Substitutions in a nanobody against a winged helix-turn-helix protein

The starting design is a 116-residue nanobody (VHH) that sits against a mostly helical surface of its target, a winged helix-turn-helix domain-containing protein from Eubacteriales. All structures and binding effects described here are computed, not measured.

Target sequence: MDKLDYAILNVLQENQCFRKIQAITRNDIMNVLEIKKVTLHRRVNQLVLSGYIAKGLHEGREHTYYITDIGLKLLEEELG

Starting design: QVQLQESGGGLVQAGGSLRLSCAASGNIGSIDVAGWYRQAPGKEREFVAGIVDGRTTYADSVKGRFTISRDNAKNTVYLQMNSLKPEDTAVYYCAAPFYGDYDIYWGQGTQVTVSS

Modelled complex:
């Protein structure tokens, strides 16, 4: 986990993306963090495979993401 | 082009153990990032375990019973499943990102059936 990974988790927590219906797209995350799309795709896939975030309901053809309980526990442990 | 093949599923009695394997085929490098998911009939696919840069994560329902690991020499990811329960019955899927991580590749799945 590095600064970018925690930043992605913080965006989801701060935007209250805790359930499938509250999930936001990669573009939404990208706009908040002002990072390149390719970099975000890699990190989002790694966070999914670690179980820290999960896919929510589709927004049109776009995947959406929310932070899981595992991801929230990680933030609490790192930031207190 | 990249294919993940799960193996090691089967029928086992409650309290038993199984070891699932996930091997990558094709001319690829190491599997450094991988996860295991499962899907029971009538349920959504759920996260089981993941490994990223040597760090492991587990769903609460399997923590303490399942162990994800990687064998660098065989380029294979394992899921050791101990103290199996009937609620662990599902198709288990291996997943990993390859080639600059644009997509997550999924295997075909392996059936695990735990009888009471």
């Amino acid at each position: 986990m590095d600064k970018l990974d925690y930043a992605i988790l913080n965006v989801l927590q701060e935007n209250q993306c805790f359930r499938k219906i509250q999930a936001i797209t990669r573009n939404d995350i990208m706009n908040v963090l002002e990072i390149k799309k390719v970099t975000l795709h890699r990190r989002v896939n790694q966070l999914v495979l670690s179980g820290y975030i999960a896919k929510g309901l589709h927004e049109g053809r776009e995947h959406t993401y929310y932070i899981t309980d595992i991801g929230l526990k990680l933030l609490e442990e790192e930031l207190g | 082009q990249v294919q993940l093949q799960e193996s090691g599923g089967g029928l086992v009695q409650a309290g038993g153990s199984l070891r699932l394997s996930c091997a990558a085929s094709g001319n690829i490098g190491s599997i450094d990032v991988a996860g295991w998911y499962r899907q029971a009939p009538g349920k959504e696919r759920e996260f089981v375990a993941g490994i990223v840069d040597g760090r492991t994560t587990y769903a609460d329902s399997v923590k303490g019973r399942f162990t994800i690991s990687r064998d660098n020499a065989k380029n294979t990811v394992y899921l050791q499943m101990n103290s199996l329960k009937p609620e662990d019955t599902a198709v288990y899927y291996c997943a990993a990102p390859f080639y600059g991580d644009y997509d997550i590749y999924w295997g075909q799945g392996t059936q695990v059936t735990v009888s009471s």

Numbering runs sequentially along each chain, without an antibody scheme. The binder's V33, P97 and I104 gather around target L49. In CDR3, D101 forms a salt bridge with target R42, and Y102 rests on target V38. In CDR2, R55 and T57 meet target Y52, and T57 hydrogen-bonds to the backbone of target S50. The framework also takes part: F47 lies against target S50, G51 and I70, Y37 bonds to the backbone of target V48, and E44 and D60 pair with target K20 and K73, respectively. This design is the initial running best.

Does the T57G design hold on to the target more tightly?

Prediction: Seemingly not; its grip loosens greatly. Glycine has neither the hydroxyl to bond with the backbone of target S50 nor a side chain to lean on target Y52. The binder no longer settles into a reliable position, which suggests that this small residue is an anchor.

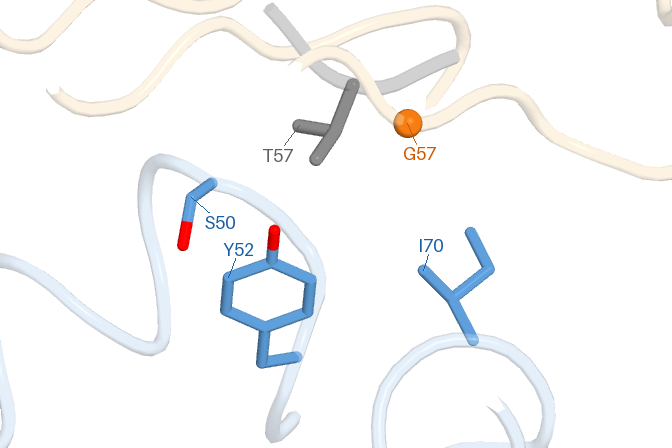
T57G beside target S50, Y52 and I70, with the old side chain in gray, the new residue in orange and target residues in blue. The close-ups each come from a single predicted structure, whose polar contacts are dashed; only those that persist from model to model count as bonds in the text.

Does the design with G35R, V52N and D101W bind more tightly than the running best?

Prediction: No, far less tightly, and its placement is uncertain. Binder G35 only grazes target L49, as V52 does target Q46 and S50. Arginine may crowd that leucine, while tryptophan cannot keep D101's salt bridge to target R42, but the three effects cannot be separated.

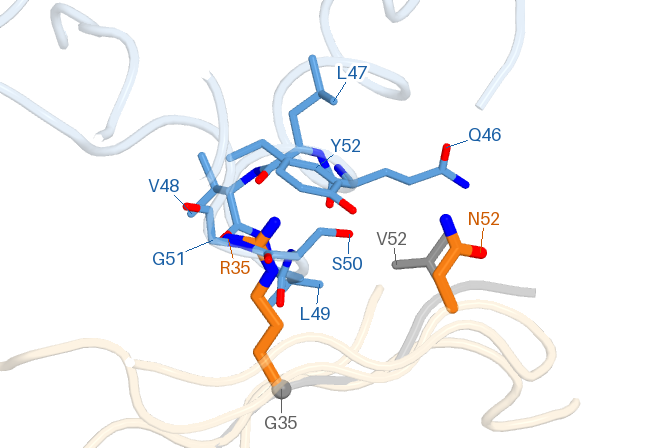
G35R and V52N laid onto the earlier design's pose, near target Q46, L49 and S50.

If V52F were the only difference from the running best, would binding remain the same?

Prediction: No, it would increase. Where valine hardly reaches target Q46 and S50, phenylalanine spreads across target M1, Q46, L47, S50 and Y52, probably filling spare room beside CDR2. Binder D53 gains a hydrogen bond to the backbone of target M1 and binder T57 reaches target I70, while binder R55 loses its packing with target M1 and its bond to target Y52. V52F is carried forward.

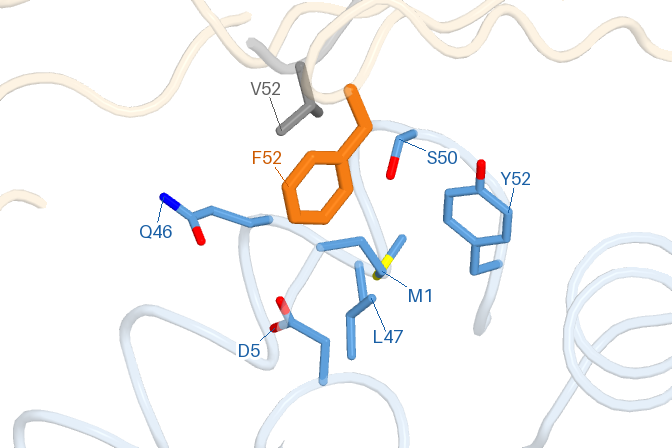
V52F among target M1, D5, Q46, L47, S50 and Y52.

Does the T57I design grip the target more firmly?

Prediction: Seemingly not; its hold is much weaker, with no dependable binding arrangement. Isoleucine is branched like threonine and could in principle cover target Y52 and I70, but it has no hydroxyl for the backbone of target S50. The missing bond, perhaps with the added bulk, is the likely cause.

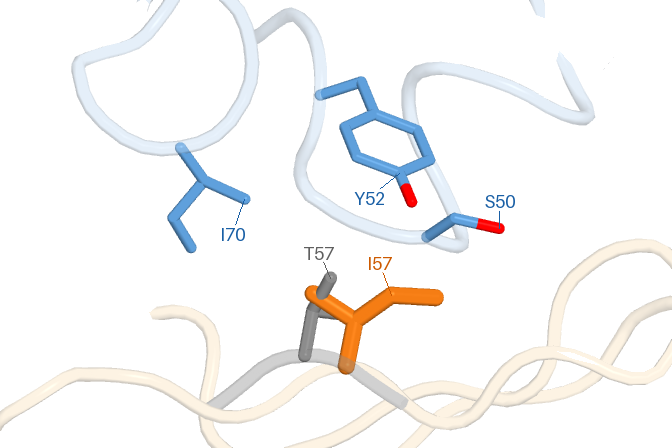
T57I beside target S50, Y52 and I70.

Does the design with G35W, D53Y and Y58L bind more tightly than the running best?

Prediction: No, much less tightly, and where it sits is unclear. A bulky ring replaces the glycine next to target L49, the aspartate bonded to target M1 is gone, and so is the tyrosine that brushes target I70. Crowding at binder position 35 is plausible, though not isolated.

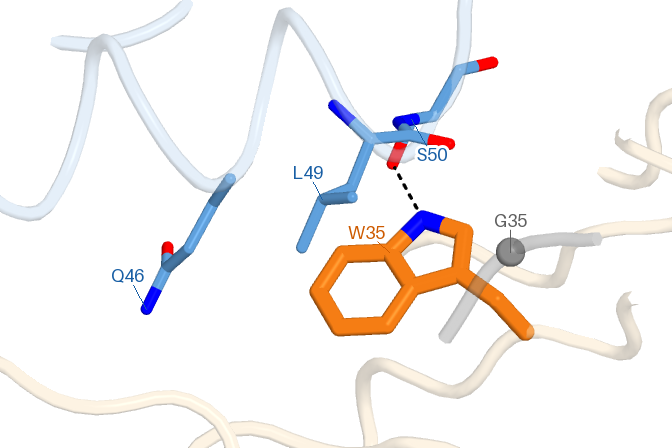
G35W near target Q46, L49 and S50.

If G35E, F52Q, T57K and A95V were the only differences from the running best, would binding remain the same?

Prediction: No, it would decrease sharply. No trustworthy complex emerges, so only the old contacts offer clues. The design gives up both the F52 ring and the T57 hydroxyl, and enlarges two small residues bordering target L49, one with a charge ill suited to leucine.

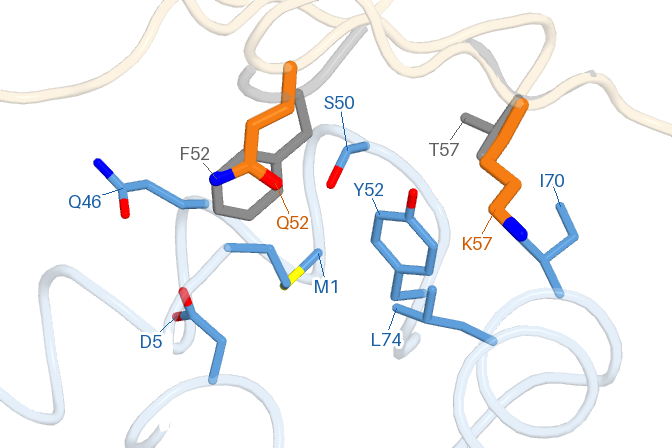
F52Q and T57K laid onto the earlier design's pose, near target M1, Q46, S50, Y52 and I70.

Does the T57S design hold on to the target more tightly?

Prediction: Seemingly not; its grip stays similar. Serine keeps the bond to the backbone of target S50 and the contact with target Y52, losing only target I70. Set beside glycine and isoleucine, this suggests that threonine's hydroxyl matters and its methyl group is dispensable. The running best keeps T57.

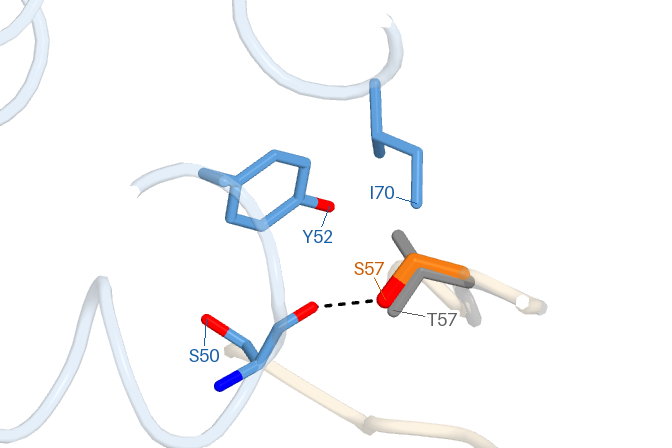
T57S beside target S50, Y52 and I70.

Does the F52H design bind more tightly than the running best?

Prediction: No, about as tightly. Histidine's smaller, more polar ring still meets target M1, S50 and Y52, though it lets go of target Q46 and L47. A flat ring covering part of this patch appears to be enough. F52 stays.

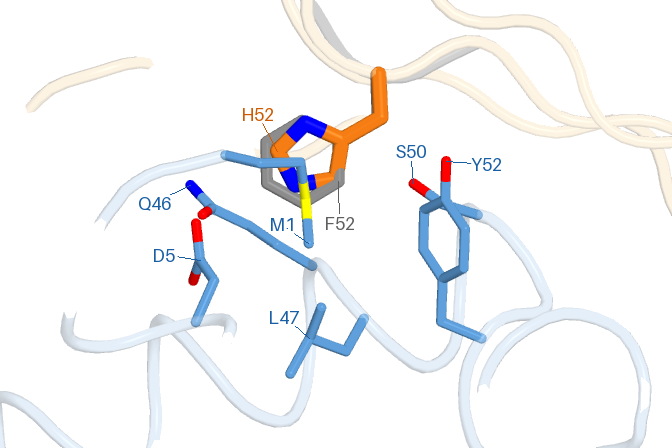
F52H among target M1, Q46, L47, S50 and Y52.

If G54H, P97L and Y102L were the only differences, would binding remain the same?

Prediction: No, it would increase. In CDR3, L97 trades proline's contact with target L49 for target R42 and Q46. Binder Y102 has no steady contact in the running best, whereas L102 lies on target V38 and R42 and bonds through its backbone to target N45. Binder position 54 makes no lasting contact before or after.

Elsewhere, binder D32 gains a salt bridge with target R42 and a hydrogen bond to target Q46, and the backbone of binder F98 bonds to that same arginine, although F52 eases away from target Q46, S50 and Y52. Enclosing the arginine probably helps, but no single substitution can take the credit. All three are carried forward.

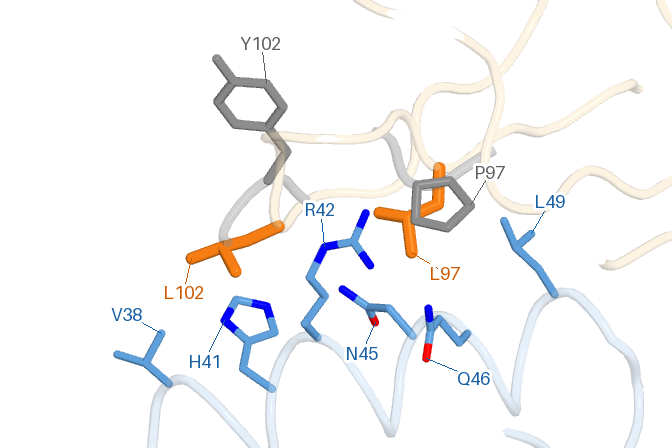
Y102L and P97L along target V38, R42, N45, Q46 and L49.

Does the A95M design take a firmer hold of the target?

Prediction: Seemingly not; its grip loosens greatly. Alanine, at the base of CDR3, just skims target L49, and methionine presses against it. That added contact does not explain the loss, though a long side chain may disturb an already snug fit.

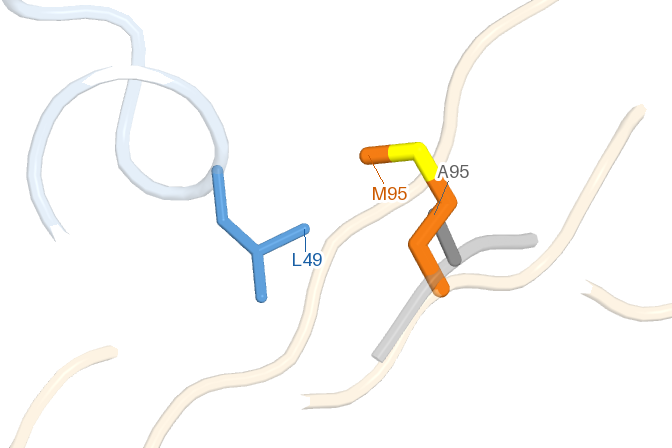
A95M next to target L49.

Does the design with R55W, T57H, A95Y and F98Q bind more tightly than the running best?

Prediction: No, far less tightly, and it finds no convincing position. It removes the hydroxyl bonded to target S50 and puts a large ring beside target L49, echoing earlier losses. Replacing R55, which brushes the target, or F98, whose backbone bonds to target R42, may also contribute.

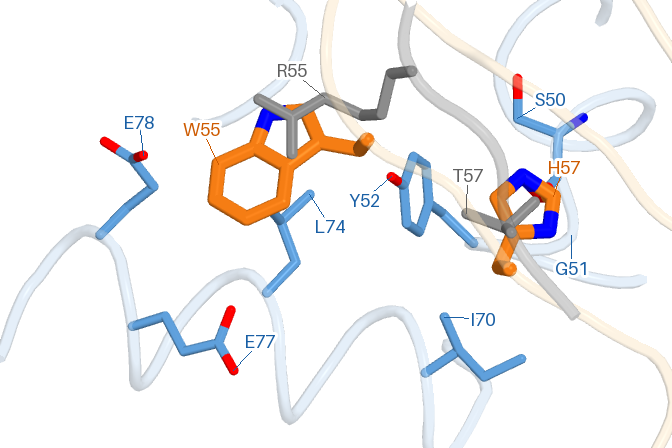
T57H and R55W near target S50, Y52, I70, L74 and E78.

If F52T, R55G and L102Y were the only differences, would binding stay the same?

Prediction: No, it would decrease. Binder Y102 keeps leucine's contacts with target V38, R42 and N45. In CDR2, T52 retains only a faint touch on target S50, and G55 loses arginine's light contacts around target M1 and L74. The thinner CDR2 surface may be responsible.

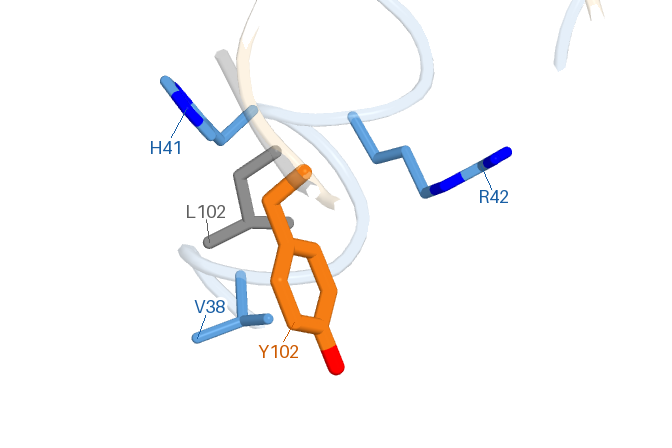
L102Y beside target V38, H41 and R42.

Does the design with V33L, L102M and D103N hold on more tightly?

Prediction: Seemingly not; its grip is far looser. Binder L33 still meets target Q46 and L49, M102 exchanges target V38 for H41, and N103 grazes target H41 and N45 as aspartate does. Such modest contact changes leave the large drop unexplained.

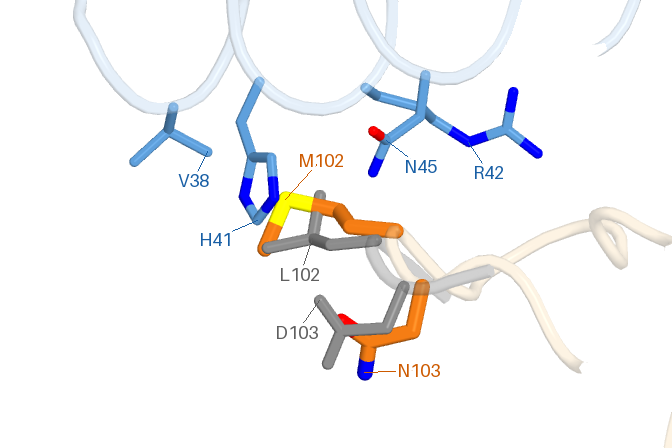
L102M and D103N near target V38, H41, R42 and N45.

Does the design with G29N, F52V, L97P and L102Y bind more tightly than the running best?

Prediction: No, much less tightly. Binder P97 shifts to target N45 and L49, and Y102 to target R26 and H41, so both leave target R42. The bonds from binder D32 and F98 to that arginine vanish too, a likely source of the loss. Binder V52 meets target Q46, while position 29 still has no steady contact.

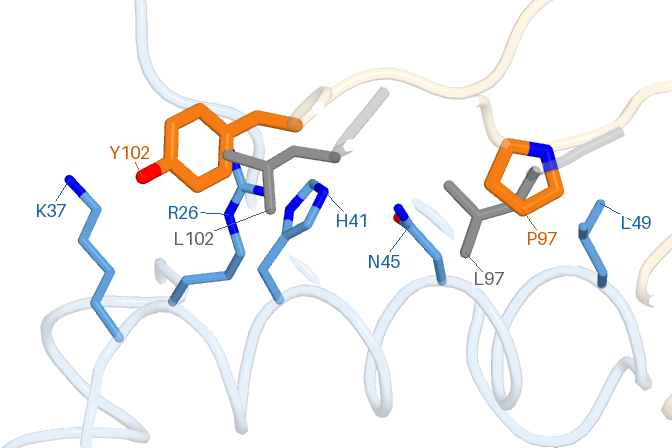
L102Y and L97P near target R26, H41, N45 and L49, with the old binder laid onto the new pose.

If R55G, L97I and L102Y were the only differences, would binding remain the same?

Prediction: No, it would decrease. Binder I97 lies on target N45, Q46 and L49 but misses target R42, which also loses its bonds to binder D32, F98 and D101. Y102 preserves leucine's contacts, G55 has no steady ones, and F52 regains target S50 and Y52. Leucine's shape may matter at position 97, though that substitution is not tested alone.

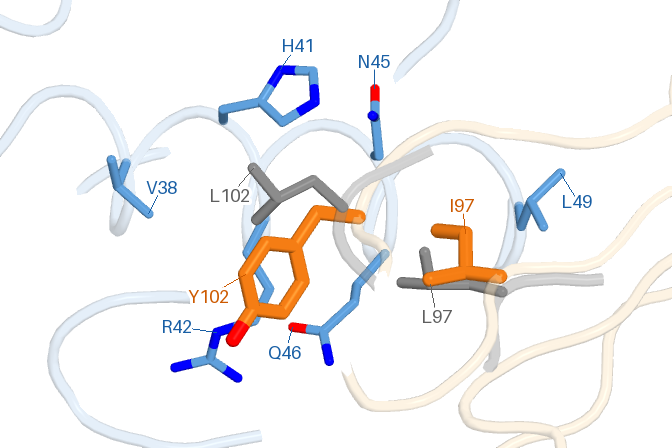
L102Y and L97I along target V38, R42, N45, Q46 and L49.

Does the design with F52I, L97P and F98P grip the target more tightly?

Prediction: Seemingly not; its grip loosens. Binder P97 returns to target L49, P98 loses the backbone bond to target R42, and D32 parts from target R42 and Q46. Binder I52 meets target M1 and S50, and CDR2 gains hydrogen bonds to target M1 and Y6, apparently too little to compensate.

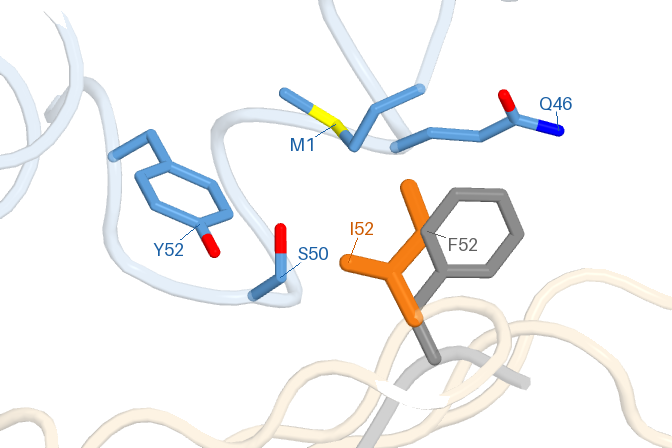
F52I among target M1, Q46, S50 and Y52.

Does the design with G29S, D53G, R55K and T57S bind more tightly than the running best?

Prediction: Yes, more tightly. Binder K55 settles against target M1 and L74, which arginine only brushes, plausibly because lysine's flexible carbon chain suits these nonpolar residues. S57 keeps the bond to target S50, and F52 gains packing with target D5, Q46 and S50. Binder positions 29 and 53 have no steady contact before or after, though glycine may let CDR2 adjust. The gain belongs to the group, and all four are kept.

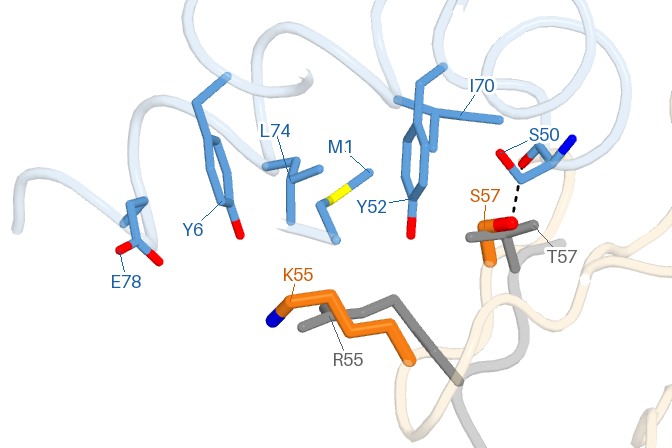
R55K and T57S near target M1, S50, Y52, I70 and L74.

This last design is the best overall and is predicted to bind far more tightly than the start. It carries G29S, V52F, D53G, G54H, R55K, T57S, P97L and Y102L.

Final design: QVQLQESGGGLVQAGGSLRLSCAASGNISSIDVAGWYRQAPGKEREFVAGIFGHKTSYADSVKGRFTISRDNAKNTVYLQMNSLKPEDTAVYYCAALFYGDLDIYWGQGTQVTVSS

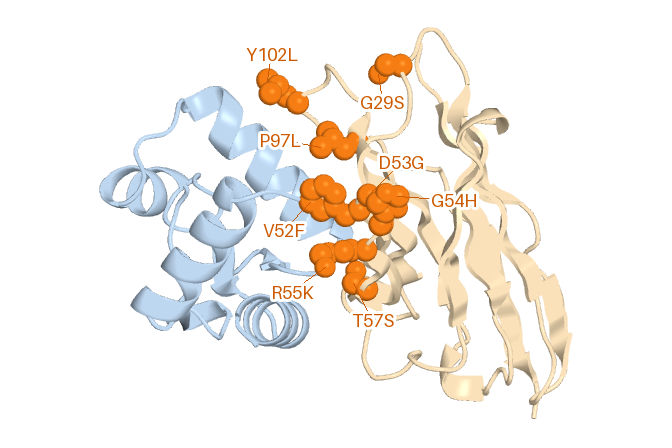
The whole final complex, with the target in pale blue, the binder in pale orange and side chains that differ from the start as orange spheres.

What, then, does this target want from a binder? The predictions most clearly favor a small hydroxyl side chain, serine or threonine, at binder position 57 to bond with the backbone of target S50, and a ring at position 52, where phenylalanine beats valine and histidine does about as well. On evidence from grouped substitutions, they also favor lysine at 55 against target M1 and L74, and leucines at 97 and 102, which surround target R42 together with binder D32 and the CDR3 backbone. Binder Y37, E44, F47, D60 and I104 contact the target in both the starting and final designs, but their alternatives are untested.

The predictions favor leaving the binder residues around target L49 small: methionine at 95 is costly by itself, and every design enlarging G35 or V33 fares far worse, though always alongside other changes. They also argue against removing the hydroxyl at 57 or drawing CDR3 away from target R42, even in exchange for new contacts elsewhere.